Shaping a minibinder for a Streptomyces helicase-associated domain

The starting design is a 64-residue minibinder that rests mainly its second and fourth helices against the target, a helicase-associated domain-containing protein from Streptomyces (possibly just one domain of it).

Target: MRAGPRLEPAAEDEKPKPRTSQADKWAANLAAARQFYEREGHLRVPRKHIERIVGEDQEERELRLGAWIGNQGSRAATLSPERAEQLSAIGMRWT

Starting design: MEVTDKDFEKFHKRFGYDREVIRWMMEEYAEDDPELRKKSDREVLDKVYEDNVKWDKLQEEENQ

Computed backbone of the complex, before any changes:
Amino acid sequence: MRAGPRLEPAAEDEKPKPRTSQADKWAANLAAARQFYEREGHLRVPRKHIERIVGEDQEERELRLGAWIGNQGSRAATLSPERAEQLSAIGMRWT
Amino acid sequence: MEVTDKDFEKFHKRFGYDREVIRWMMEEYAEDDPELRKKSDREVLDKVYEDNVKWDKLQEEENQ
Repeated sequence: MRAGPRLEPAAEDEKPKPRTSQADKWAANLAAARQFYEREGHLRVPRKHIERIVGEDQEERELRLGAWIGNQGSRAATLSPERAEQLSAIGMRWT
Repeated sequence: MEVTDKDFEKFHKRFGYDREVIRWMMEEYAEDDPELRKKSDREVLDKVYEDNVKWDKLQEEENQ
């Protein structure tokens, strides 16, 4: 005899951790880009450049900023206007 | 359709990116482009590669 259908729990089945959202990744890379711009005066980041930022926990993190900037330029046509403005405000050139 | 080692190797030789970097670049592309979500990983990788090459060429040509 099988028990009747149980109410399925809503989205609690997954382990909490792999929810490093795209928004979290965006924020970290944007911070790295802002740091680079404030230091260098431009966002012409070499493709292999790694930028080190200090997180809230005082931990240094290495971000592949050159790859990230290149990818944002490459996909500019599909970026949200909000994200495009965030990069424009810190020196991104789209052409 | 699945991407092959040669697909990643071409990307790596041109730009120096490891597979993990290439995969998150593909994820970023699909995040904001519903049409790409309908396409195979191979098609997405090809677009990411070609667009990144084009972007480099545009950056080599400065605005006057």

Binder helix 2 runs along the target's Ala67 to Arg75 stretch, while helix 4 reaches the target's Arg47, Ser74 and Trp94. Nothing was measured in a laboratory: all structures and binding effects are a model's predictions. Each variant is built on and compared with the parent, the best design so far.

Q: Binder Met25 lies against target Asn71, while Glu62 has no lasting contact. What does M25F + E62L do?

A: It is predicted to improve binding and becomes the parent. Phe25 keeps the Asn71 contacts and adds target Ala67, and Leu62 meets target Thr95. Either gain in packing could be responsible.

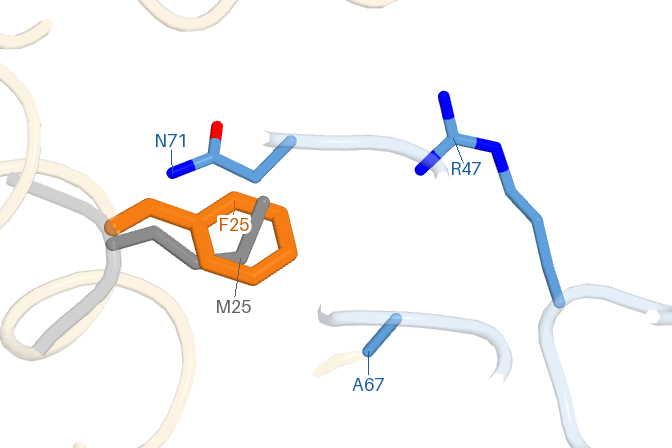
M25F near target Arg47, Ala67 and Asn71, with the old side chain gray, the new one orange and target residues blue. These views use one predicted model apiece and draw its polar contacts as dashes; the text follows the consensus of the predictions, so the two can differ.

Q: Binder Glu28 hydrogen-bonds to target Trp68, Asn71 and Gln72, whereas Arg37 is off the interface. How does E28K + R37N fare?

A: The pair is predicted to impair binding severely. Lys28 only grazes target Asn71 and Arg75. Lysine cannot accept hydrogen bonds as glutamate does, and Arg75 probably repels it.

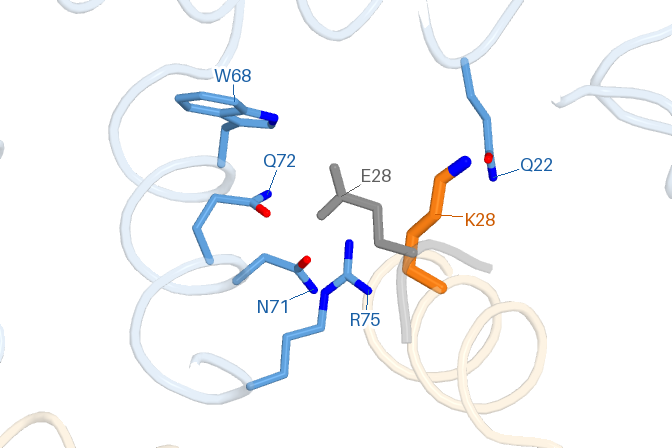
E28K amid target Trp68, Asn71, Gln72 and Arg75.

Q: In binder helix 4, Asp51 rests on target Ser74 and Leu62 on target Thr95. What follows from D51G + L62N?

A: This variant is predicted to improve binding, so it becomes the parent. Asn62 hydrogen-bonds to the Thr95 backbone. Gly51 hardly reaches Ser74, but binder Tyr29 and Asn52 gain contacts there, perhaps because glycine leaves room.

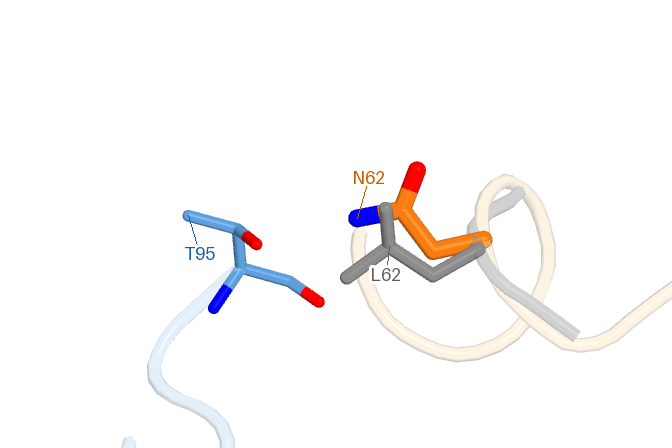
L62N beside target Thr95.

Q: Binder Phe15 leans on target Arg47, and Tyr29 touches target Asn71, Ser74 and Arg75. What about F15I + Y29L?

A: It is predicted to impair binding greatly. Ile15 still contacts Arg47, but Leu29 lies against target Arg75 and Thr78 without tyrosine's hydrogen bonds to Ser74, a likely cost.

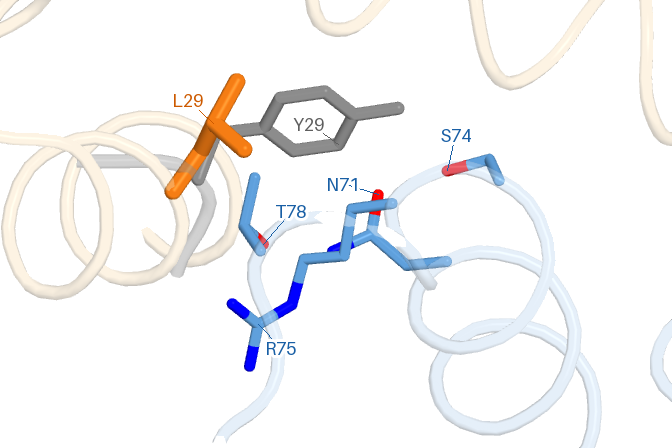
Y29L with target Asn71, Ser74, Arg75 and Thr78.

Q: F15I + V48A replaces the same ring on target Arg47, along with binder Val48, which skims target Asn71. What happens?

A: These mutations are predicted to impair binding. Ile15 makes only a backbone hydrogen bond to Arg47, and Ala48 loses touch. Binder Tyr17 and Asn52 lose hydrogen bonds to Arg47, suggesting that the arginine is less well held.

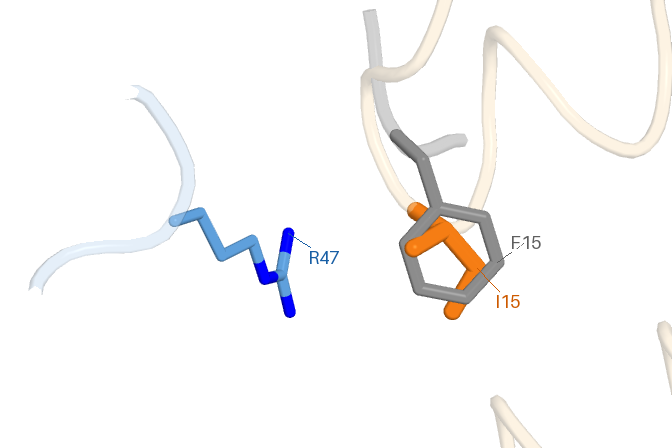
F15I next to target Arg47.

Q: Binder Met1 has no steady partner, while Tyr29 hydrogen-bonds to target Ser74. What does M1G + Y29W do?

A: Predicted binding is essentially unchanged, and the parent stays. Gly1 remains free, while Trp29 covers target Ser74 and Arg75 and hydrogen-bonds to Asn71. Another polar aromatic apparently can serve here.

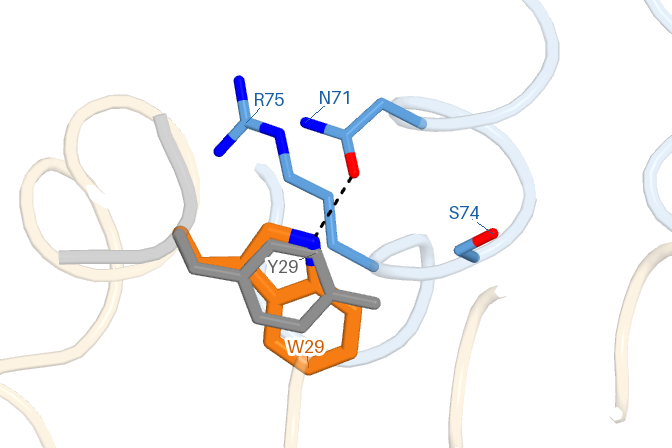
Y29W alongside target Asn71, Ser74 and Arg75.

Q: Binder Glu28 bonds to target Trp68, Asn71 and Gln72, and Asp56 forms a salt bridge with target Arg47. How does E28Y + D56Q compare?

A: It is predicted to impair binding sharply. Tyr28 keeps the Trp68 hydrogen bond but not those to Asn71 and Gln72, and Gln56 merely brushes Arg47. Removing acids from this arginine-rich interface probably hurts.

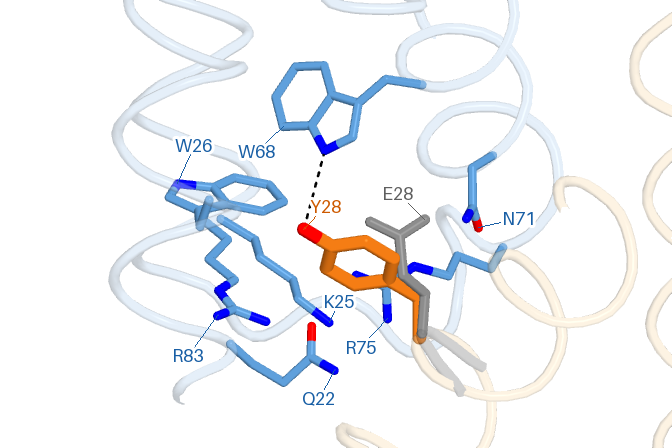
E28Y near target Trp68, Asn71, Arg75 and Arg83.

Q: In the binder's loops, Asp33 touches target Thr78 and Asn63 grazes target Arg44 and Arg93. What comes of D33Q + N63R?

A: Together they are predicted to impair binding strongly. Gln33 gains a hydrogen bond to Thr78, Arg63 finds no partner, and binder Asp32 loses its salt bridge to target Arg83. The more positive charge may suit this surface poorly.

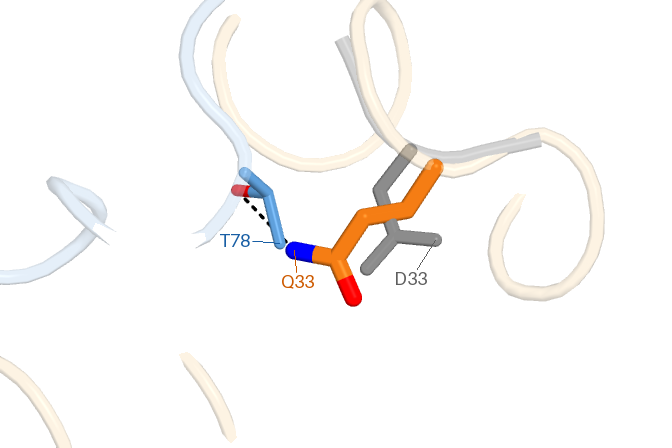
D33Q beside target Thr78.

Q: Binder Phe25 covers target Ala67 and Asn71, and Asn62 bonds to target Thr95. What is the effect of F25I + N62A?

A: The variant is predicted to impair binding greatly. Ile25 touches only Asn71, Ala62 drops the hydrogen bond, and binder Asn52 loses bonds to target Asn71 and Ser74. Both helices may be seated less well.

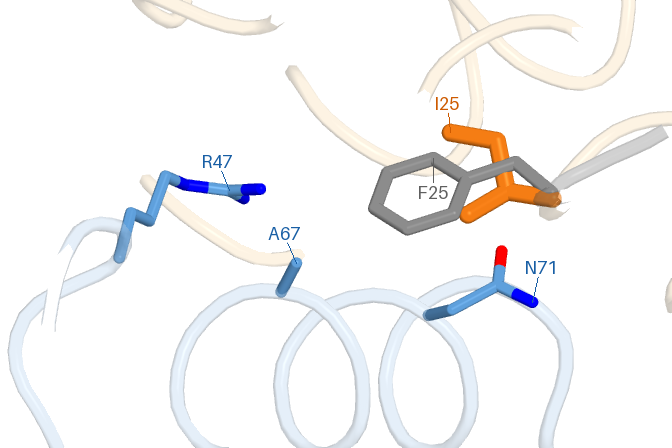
F25I with target Arg47, Ala67 and Asn71.

Q: F25L + N63E alters that ring over target Ala67 and Asn71, plus the binder's loosely engaged Asn63. How does it fare?

A: It is predicted to impair binding. Leu25 retains the Asn71 contacts but misses Ala67, and Glu63 has no stable contact. Leucine seems to lack the ring's reach.

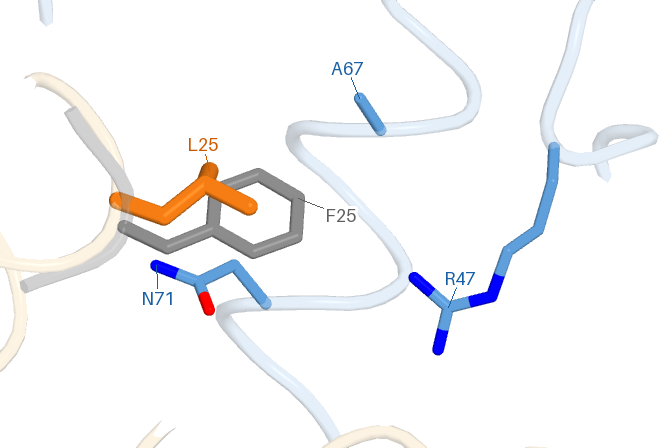
F25L with target Arg47, Ala67 and Asn71.

Q: What about F25S + D33N, which changes the same binder ring and the aspartate resting on target Thr78?

A: This pair is predicted to impair binding severely. Asn33 still touches Thr78. Ser25 hydrogen-bonds to target Asn71, which probably cannot repay the lost nonpolar packing.

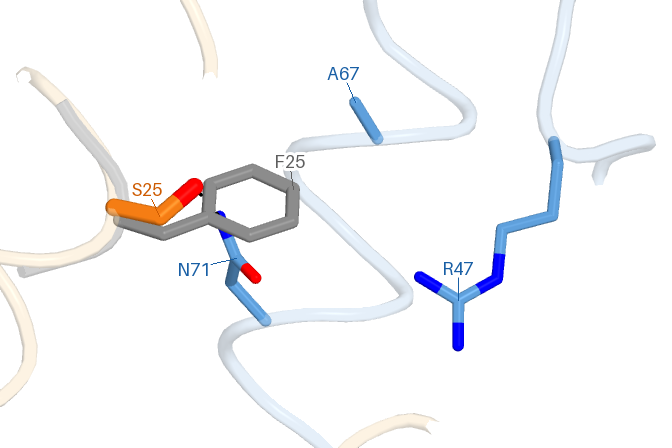
F25S with target Arg47, Ala67 and Asn71.

Q: Binder Tyr29 hydrogen-bonds to target Ser74, and Asn63 skims target Arg44 and Arg93. What does Y29F + N63D do?

A: It is predicted to impair binding. Phe29 preserves the ring's packing but not the Ser74 bonds, suggesting that the hydroxyl matters, though Asp63 also slips out of contact.

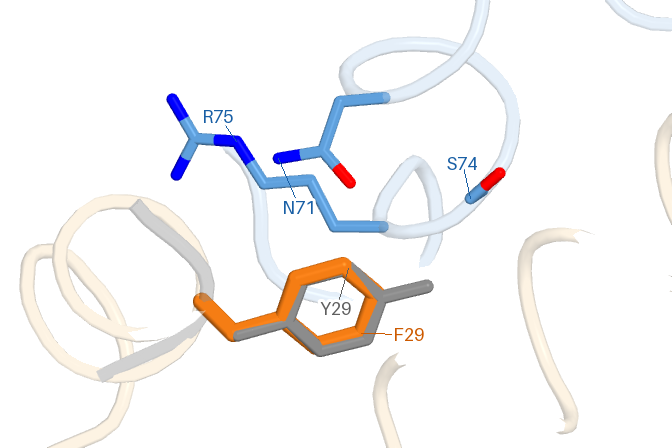
Y29F against target Asn71, Ser74 and Arg75.

Q: With binder Phe25 on target Ala67 and Asn71, and Asn62 on target Thr95, how does F25Q + N62S compare?

A: The mutations are predicted to impair binding sharply. Gln25 hydrogen-bonds to the Ala67 backbone, Ser62 scarcely meets Thr95, and binder Asn52 loses bonds to target Asn71 and Ser74. A polar contact again seems a poor substitute for the ring.

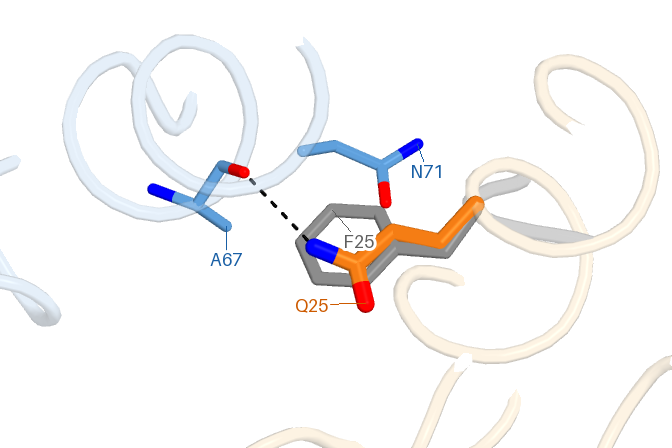
F25Q near target Ala67 and Asn71, with the old binder laid onto the new pose.

Q: E28Y + N63D replaces the binder glutamate bonded to target Trp68, Asn71 and Gln72, and the peripheral Asn63. What results?

A: It is predicted to impair binding strongly, even with binder Asp56 intact. Asp63 is unengaged. Tyr28 spreads onto target Gln22 and Trp26, but broader contact apparently cannot replace the carboxylate.

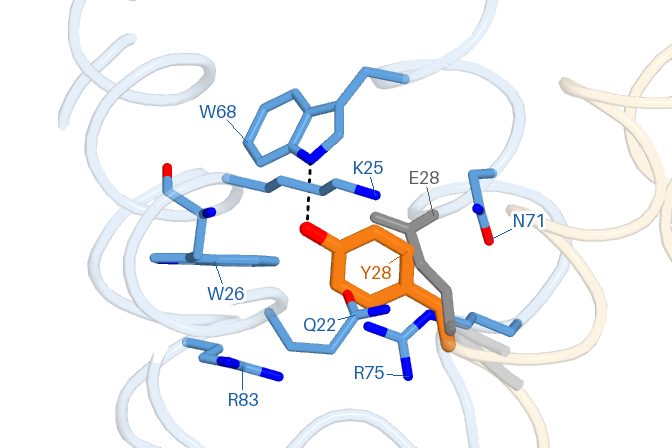
E28Y among target Gln22, Trp26, Trp68, Asn71 and Arg75.

Q: What happens with E28D + L58P, which changes that same glutamate and the binder leucine lying on target Thr95?

A: This variant is predicted to impair binding greatly. Asp28 keeps the charge and the bond to target Asn71 but misses Trp68 and Gln72. Pro58 leaves Thr95 and may distort helix 4, so either mutation could be responsible.

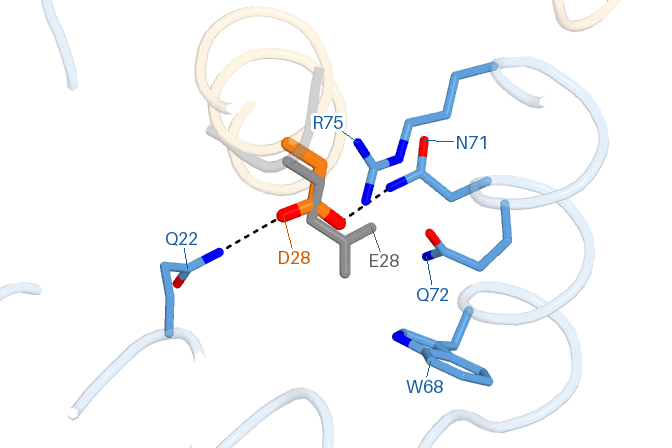
E28D amid target Trp68, Asn71, Gln72 and Arg75.

Q: Binder Trp55 spans target Gly70, Gly73, Ser74, Met92 and Trp94, and Leu58 meets target Thr95. How does W55F + L58A fare?

A: It is predicted to impair binding. Phe55 no longer reaches Trp94, and Ala58 only brushes Thr95. The smaller side chains probably bury less surface.

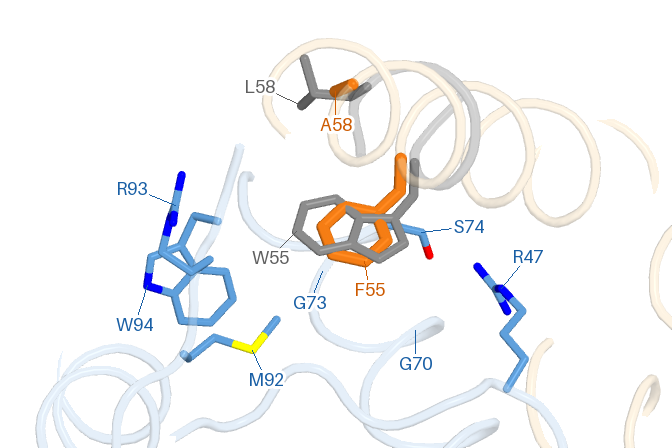
W55F + L58A near target Gly70, Gly73, Ser74, Met92 and Trp94.

Q: Binder Trp24 rests on target Arg64 and Trp68, next to the hydrogen bonds of binder Glu28. What does W24Q + E28F do?

A: The combination is predicted to impair binding severely. Gln24 loses contact, while Phe28 lies against target Lys25, Trp26, Trp68 and Arg75 without side-chain hydrogen bonds. Both losses plausibly contribute.

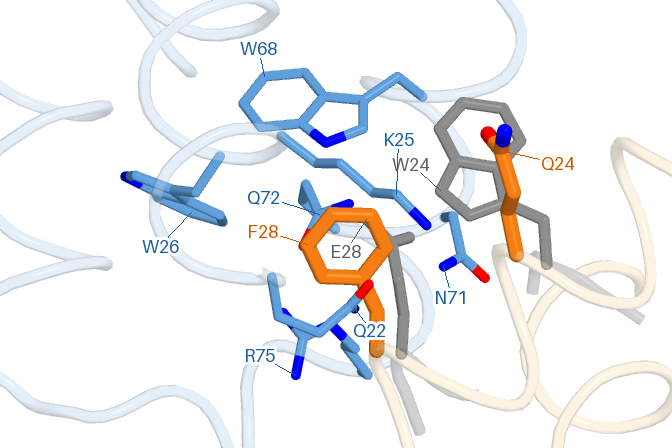
W24Q + E28F with target Lys25, Trp26, Trp68 and Arg75.

The best design comes from M25F + E62L followed by D51G + L62N. Its net change, M25F + D51G + E62N, is predicted to improve binding greatly over the start, and its interface is modelled with confidence.

Final design: MEVTDKDFEKFHKRFGYDREVIRWFMEEYAEDDPELRKKSDREVLDKVYEGNVKWDKLQEENNQ

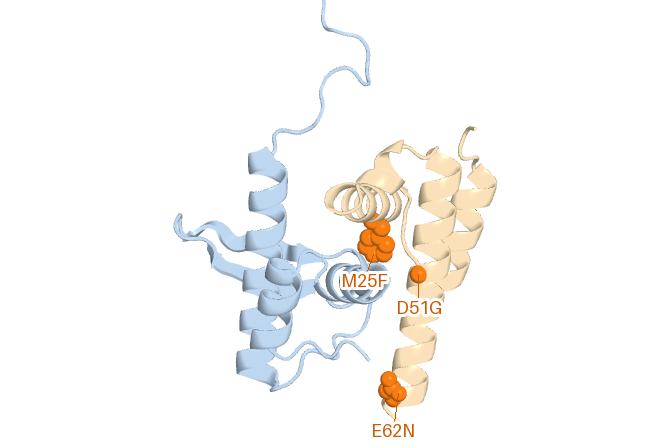
The final complex, with the target pale blue, the binder pale orange and side chains that differ from the start as orange spheres.

On binder helix 2, the predictions favor Glu28, whose length and carboxylate suit target Trp68, Asn71 and Gln72. Around it they favor aromatics: Trp24, Phe25 over target Ala67 and Asn71, and a hydrogen-bonding ring, tyrosine or tryptophan, at 29. On helix 4 they favor a small residue at 51, hydrogen bonds from Asn52 and Asn62, and the bulk of Trp55 and Leu58. Binder Glu31, Asp32 and Asp56 pair with target arginines, while Phe15 and Tyr17 lie against target Arg47.

Because mutations come in pairs, these individual preferences are inferences. On that basis, the predictions argue against replacing Glu28, removing the rings at 15, 25 or 29, trimming the large side chains of helix 4, or making the binder more positive near this arginine-rich surface.